The target is a putative pyridoxamine 5'-phosphate oxidase domain from Actinomycetota. The site is a β-sheet face, with hydrophobic residues such as I28, V37, V71 and I83 bordered by polar residues and loops.

Target: MGIAPLSIPVEPHDIGQQLHDRPFSYLITVCDGRSHVVALVPEVDGAVLRFVSTGKTSRRDVEANPFVTVVWPPSETSEYSLIADGRATVNGEGLSIVVGRAVLHRPA

Starting helical minibinder: QADLVALFIGYLELFDNSNDPTRERHARALAEVLRYRLSAASEEEVRAEAKRRGYTDEQIDEALRQISFDPN

Predicted starting complex, target first:
């Protein structure tokens, strides 16, 4: 006993509490066995993440496969990444994501 | 989960690129997610798909090692 946990669950509606030291995220979308990654900053409303604008690839991927992941990398104040998995919908030029699961995770 | 395979294939695709800082940052983001989501059971699934796409066992082993180990 005695080392910090590798994974700490985060309730989706509490994601905003984890973000004050995390200036940007990576939005990860997938389609047909391929993935696409873009650096963006979402608006947070409880368990909903909103990207006001994304590129065409992210929106196309979501139309084919709505399951997305958002990762906020480790910061100078935390060795944990914050990883959120959710279901996205295209909204205008962007995406809205309802987060179903979130976790703080660090390498061993 | 189906998306895990797509993440791993995306990571392998970034191995073949020249020294591009944006692609390196994207590979690191994928590795952060993959490090969390891979388990002993799921590793065989990603290997099977990568082999079907023409990656060698050596390429796959190197990618898995990089994901599991943070060498810097």
């Amino acid at each position: 006993m005695g080392i910090a946990p590798l994974s700490i669950p985060v309730e989706p509606h509490d994601i905003g509490q984890q973000l004050h030291d995390r200036p940007f995220s990576y939005l990860i979308t997938v389609c047909d066995g391929r993935s696409h990654v873009v650096a963006l900053v979402p608006e947070v409303d409880g368990a909903v993440l909103r990207f006001v604008s994304t590129g065409k690839t992210s929106r196309r991927d979501v139309e084919a496969n709505p399951f997305v992941t958002v990762v906020w990398p480790p910061s100078e104040t935390s060795e944990y990444s914050l990883i959120a998995d959710g279901r996205a919908t295209v909204n205008g030029e962007g995406l809205s994501i309802v987060v179903g699961r979130a976790v703080l995770h660090r390498p061993a | 989960q189906a998306d895990l395979v797509a993440l791993f294939i995306g990571y392998l695709e970034l191995f073949d690129n020249s020294n591009d800082p944006t692609r390196e940052r994207h590979a690191r983001a994928l590795a952060e997610v993959l490090r969390y989501r891979l388990s002993a059971a799921s590793e065989e699934e990603v290997r099977a798909e990568a082999k079907r796409r023409g990656y060698t066992d050596e390429q796959i082993d190197e990618a898995l090692r990089q994901i599991s180990f943070d060498p810097n």

Structures and binding outcomes here are all computed predictions, not measurements. Each mutant is compared with the parent sequence, meaning the best design so far, and its swaps carry forward only if it becomes the new parent. Swapped residues are always the binder's.

## Mutant 1: D3→I + I9→S + V33→S

In helix 1, D3 hydrogen-bonds to target N65 and I9 grazes G33; in helix 2, V33 rests on target T69 and V71. Predicted binding deteriorates sharply, and no reliable pose emerges. Serine may be too small and polar for valine's spot, though the other swaps could contribute.

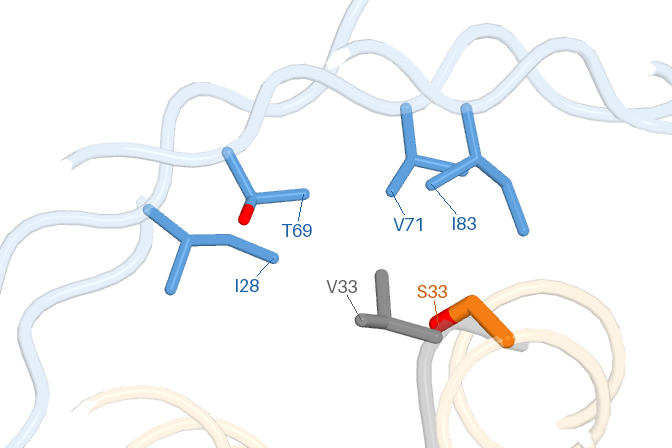
V33→S near target T69 and V71, with the old side chain gray, the new one orange and target residues blue. Throughout, dashed lines are the polar contacts of just the one model drawn; the text goes by what most predictions agree on, which may be fewer bonds.

## Mutant 2: A6→R + R25→K + E32→D

A6 nestles against target V30, G33 and R34, R25 brushes Y26, and E32 contacts P74 and hydrogen-bonds to S81. These swaps appear to impair binding in the model. R6 loses target R34, perhaps through charge repulsion. The shorter D32 keeps S81 but misses P74, and binder V33 leaves V71.

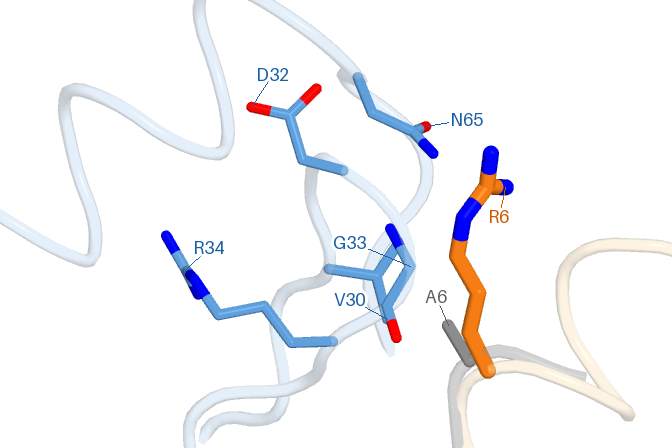
A6→R beside target V30, G33 and R34.

## Mutant 3: R25→V + A29→N + Y36→G

R25 skims target Y26, A29 sits against it, and Y36 covers target I83, V103 and H105. The prediction: a much worse binder, with no dependable pose. Glycine removes the ring and destabilizes helices, making it a plausible culprit.

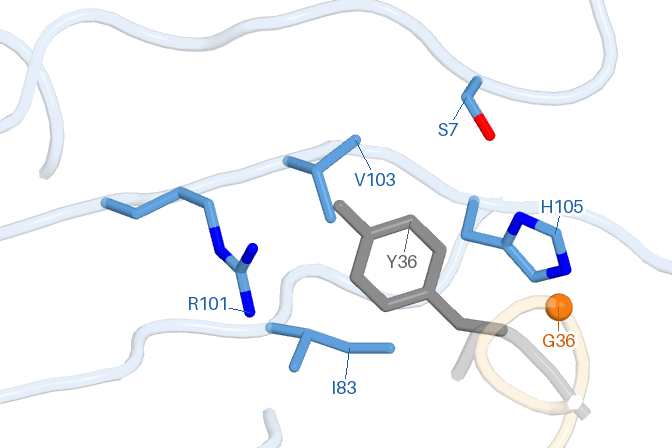
Y36→G laid onto the parent's pose, near target I83, V103 and H105.

## Mutant 4: G10→P + R25→K + E32→D

G10 and R25 lightly touch target S35 and Y26 respectively, while E32 meets P74 and S81. In summary, a large predicted setback. P10 contacts target R34 and S35, and K25 settles on Y26, but D32 again misses P74 and binder V33 loses V71. Proline may distort helix 1.

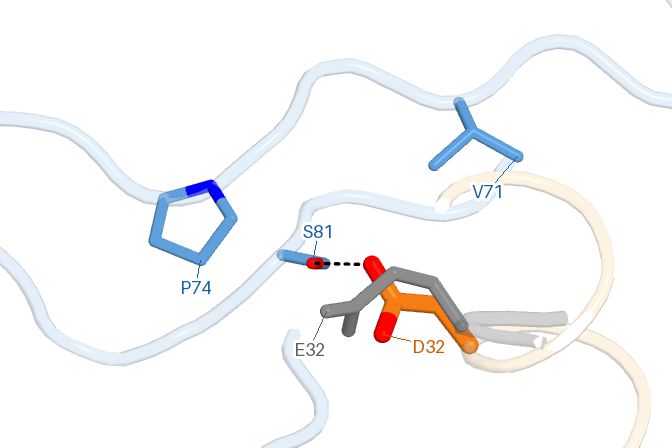
E32→D near target V71, P74 and S81.

## Mutant 5: A6→I + V33→L + R37→N

A6 fits against target V30, G33 and R34, and V33 against T69 and V71; loop residue R37 lies near the like-charged target R101. Computed binding falls steeply, leaving the pose uncertain. Larger side chains at 6 and 33 may crowd close-fitting spots.

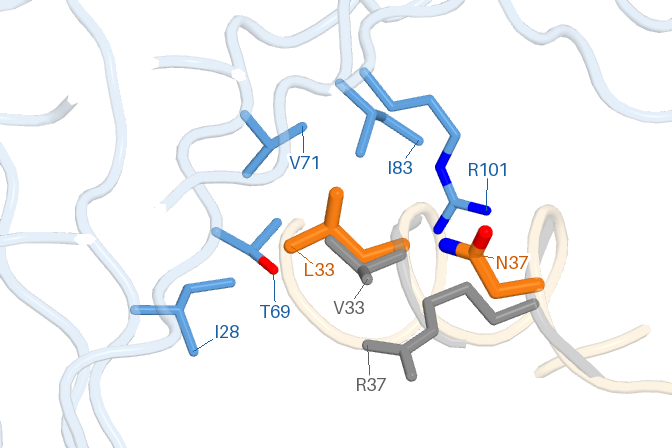
V33→L and R37→N laid onto the parent's pose, near target T69, V71 and R101.

## Mutant 6: D3→S + E13→Y + Y36→A

D3 bonds to target N65, E13 grazes R34, and Y36 spans I83, V103 and H105. The combination is predicted to impair binding severely. S3 and Y13 find no lasting partner, A36 retains only H105, and binder V33 trades V71 for I83. Alanine probably leaves too much hydrophobic surface uncovered.

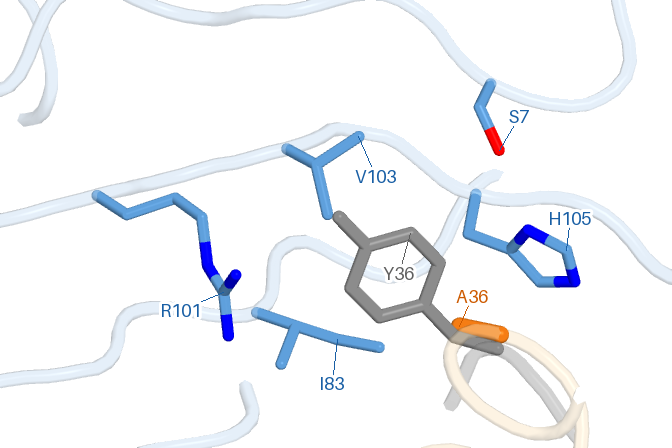
Y36→A facing target I83, V103 and H105.

## Mutant 7: G10→D + E13→I + Y36→V

G10 and E13 skim target S35 and R34 respectively; Y36 lies across I83, V103 and H105. The model gives a far worse binder. D10 gains hydrogen bonds to target S35, but V36 misses V103. Packing also shifts elsewhere, with binder A6 leaving target V30 and L30 leaving V37. The new bonds apparently cannot compensate.

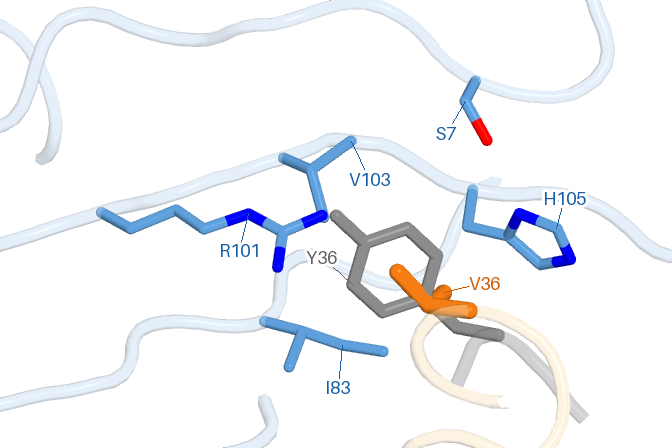
Y36→V facing target I83, V103 and H105.

## Mutant 8: A6→W + E13→R + L30→G

A6 abuts target V30, G33 and R34, E13 brushes R34, and L30 rests on I28 and V37. Overall, a major computed setback, without a trustworthy pose. Tryptophan may overfill one site while glycine empties another.

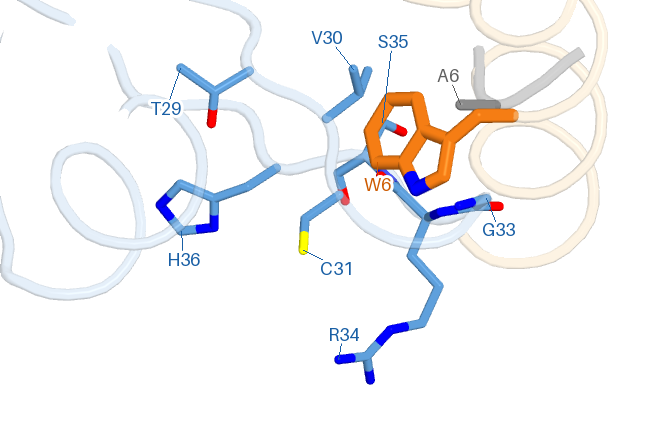
A6→W laid onto the parent's pose, against target V30, G33 and R34.

## Mutant 9: E13→W + L30→A + Y36→N

E13 is marginal to target R34, while L30 covers I28 and V37, and Y36 covers I83, V103 and H105. Predicted binding deteriorates badly and the placement is unresolved. Shrinking both hydrophobic contacts likely strips helix 2 of its grip.

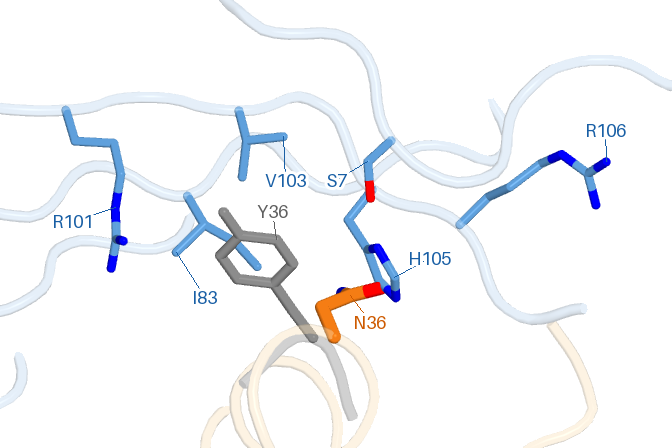
Y36→N laid onto the parent's pose, near target I83, V103 and H105.

## Mutant 10: A6→S + I9→A + H26→F

A6 meets target V30, G33 and R34, and I9 grazes G33. H26 contacts target Y26 and V37, hydrogen-bonding to V37's backbone. These swaps appear to leave modelled binding about the same. S6 loses R34 but bonds to target G33 and S35; F26 loses the backbone bond but adds V38. Serine's small size probably suits position 6.

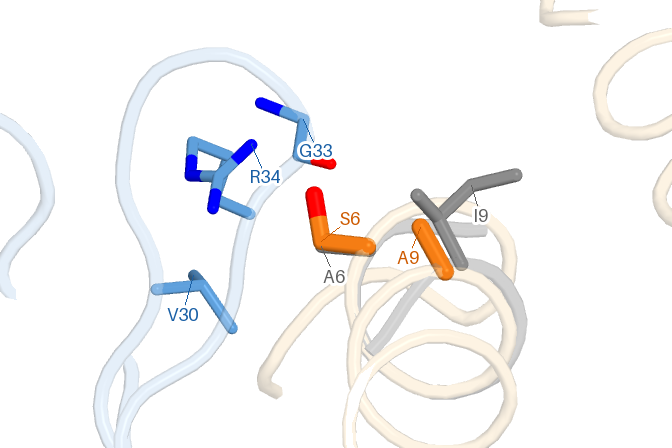
A6→S and I9→A beside target V30, G33 and R34.

## Mutant 11: A6→E + L30→I + Y36→F

A6 adjoins target V30, G33 and R34; L30 sits on I28 and V37, and Y36 on I83, V103 and H105. The prediction: a much weaker binder, with no credible pose. Two swaps are conservative, so suspicion falls on the larger, charged E6, although isoleucine's branching could also matter.

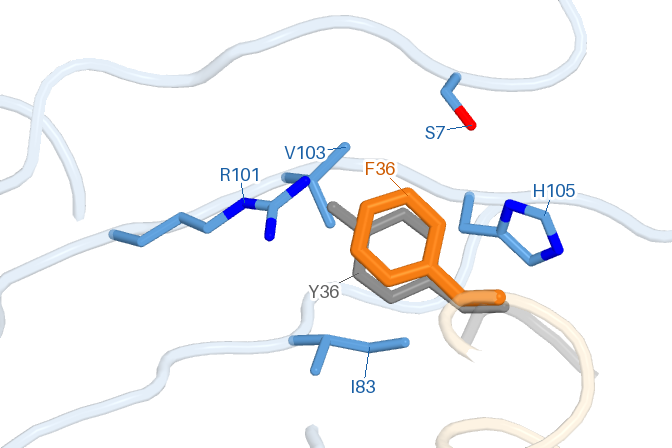
Y36→F near target I83, V103 and H105.

## Mutant 12: D3→M + G10→N + R37→H

D3 bonds to target N65, G10 skims S35, and R37 neighbors R101. This amounts to a large predicted setback, with the pose in doubt. The old contacts explain little, though position 10 may lack room for a side chain.

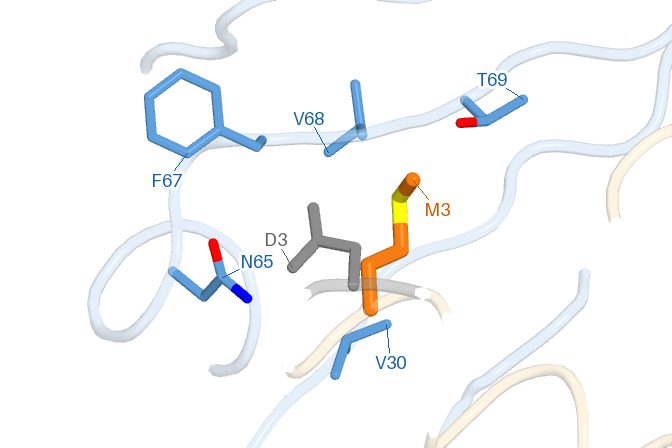
D3→M near target V30, N65 and F67.

## Mutant 13: E13→I + R35→Y + Y36→A

E13 grazes target R34, R35 leans on P107, and Y36 covers I83, V103 and H105. Computed binding drops far below the parent's, and no firm pose remains. A neighboring tyrosine apparently cannot replace the ring at 36.

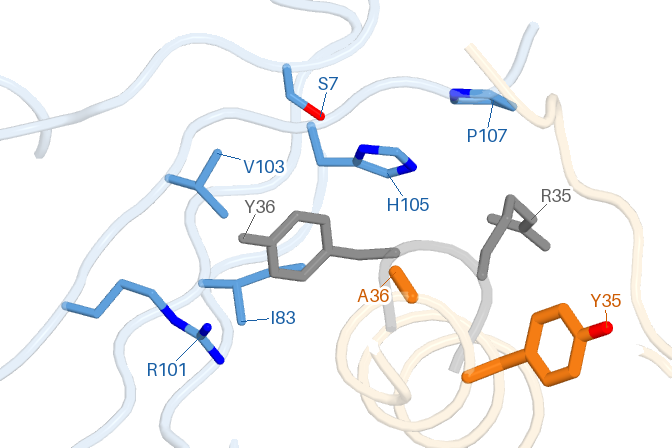
Y36→A and R35→Y laid onto the parent's pose, near target I83, H105 and P107.

## Mutant 14: L7→V + Y36→N + R37→M

L7 brushes target I28 and S35, Y36 contacts I83, V103 and H105, and R37 sits near R101. The trio is predicted to impair binding heavily, with no convincing placement. Polar asparagine is probably a poor cover for the tyrosine's largely hydrophobic patch.

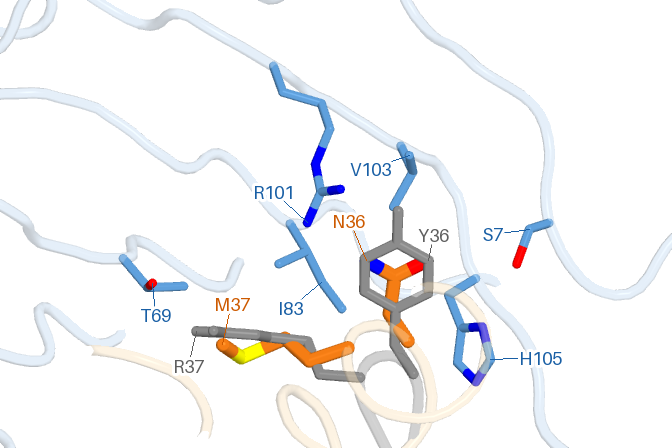
Y36→N and R37→M near target I83, R101 and V103.

## Mutant 15: D3→E + L4→I + H26→E

D3 bonds to target N65, L4 has no stable partner, and H26 contacts target Y26 and V37, including V37's backbone. The prediction: a better binder, which becomes the parent sequence. E26 still lies against Y26 and V37 without the backbone bond, and neither E3 nor I4 holds a contact. These changes don't explain the gain, and no single swap can be credited.

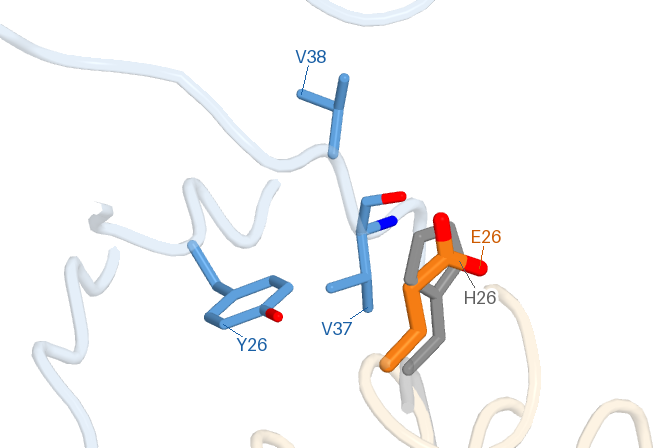
H26→E beside target Y26, V37 and V38.

## Mutant 16: E32→S + Y36→F + R37→H

In this parent, E32 bonds to target S81, Y36 covers I83, V103 and H105, and R37 forms a salt bridge with D85 near R101. On balance, a neutral change in predicted binding, so the parent stays. S32 and H37 hydrogen-bond to S81 and D85 respectively, while F36 keeps the tyrosine's partners and adds R101. The ring seems to matter more than its hydroxyl, suggesting that mutant 11's trouble lay elsewhere.

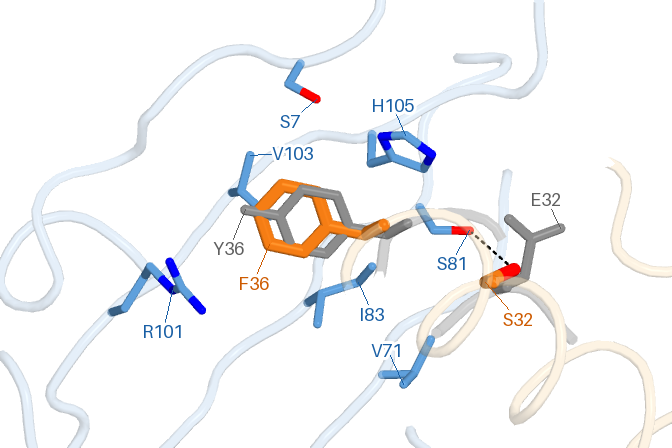
Y36→F and E32→S near target S81, I83, V103 and H105.

## Mutant 17: A6→L + E32→K + R37→Y

A6 fits against target V30, G33 and R34, with a backbone bond to S35; E32 bonds to S81, and R37 pairs with D85. Modelled binding deteriorates sharply, without a reliable pose. Leucine may crowd position 6, and tyrosine cannot supply the salt bridge.

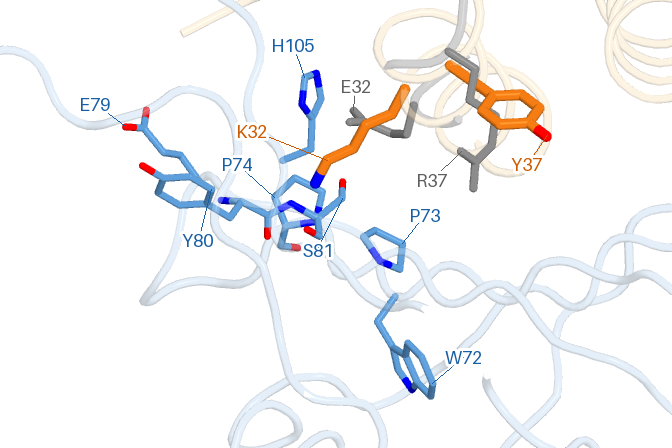
R37→Y and E32→K laid onto the parent's pose, with target P74, S81 and H105.

## Mutant 18: D16→F + R37→K + E44→A

D16 in helix 1 and E44 in helix 3 have no lasting target contacts; R37 pairs with target D85 near R101. These swaps appear to improve predicted binding and are kept. K37 retains the salt bridge and adds a hydrogen bond to target T69, though R101 remains close. Binder E13 loses a salt bridge with target R34, while binder R53 moves clear of that like charge. Lysine plausibly helps, but F16 and A44 could act indirectly.

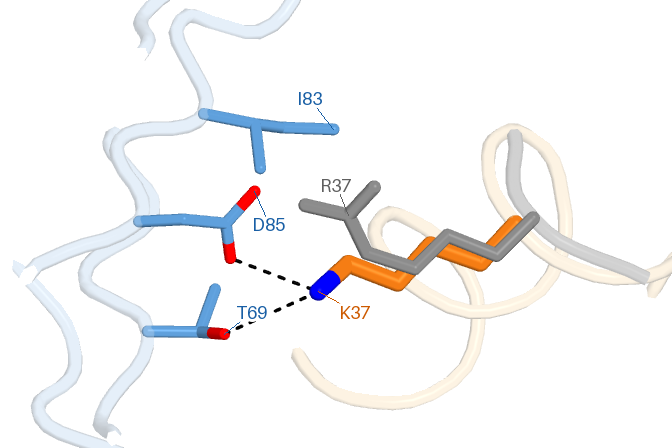
R37→K near target T69, I83 and D85.

## What the target wants

Mutant 18 is the best design, predicted to bind far better than the start, with a confidently modelled interface. It carries D3→E + L4→I + D16→F + H26→E + R37→K + E44→A.

Final sequence: QAEIVALFIGYLELFFNSNDPTREREARALAEVLRYKLSAASEAEVRAEAKRRGYTDEQIDEALRQISFDPN

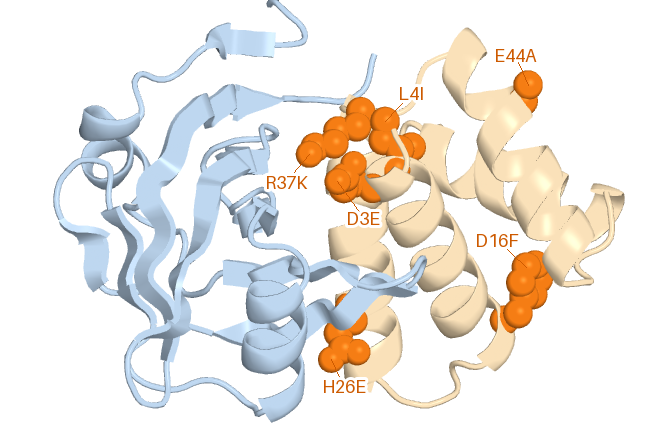
The final complex, with the target pale blue, the binder pale orange and side chains changed from the start as orange spheres.

Although no swap is tested alone, the predictions favor a hydrophobic stripe along binder helix 2: leucine at 30 on target I28 and V37, valine at 33 on T69 and V71, and an aromatic ring at 36 over I83, V103 and H105. In helix 1, they favor alanine or serine at 6, against target V30 and G33, and keeping glycine at 10.

Around that core, they favor glutamate or serine at binder 32 for target S81, and lysine at 37 for D85 and T69. Binder 26 is more permissive, accommodating histidine, phenylalanine or glutamate against target V37.

The changes to avoid, each seen only in mutants with weaker predicted binding, are bulk at 6, any replacement at 10, smaller side chains at 30 or 33, and loss of the ring at 36.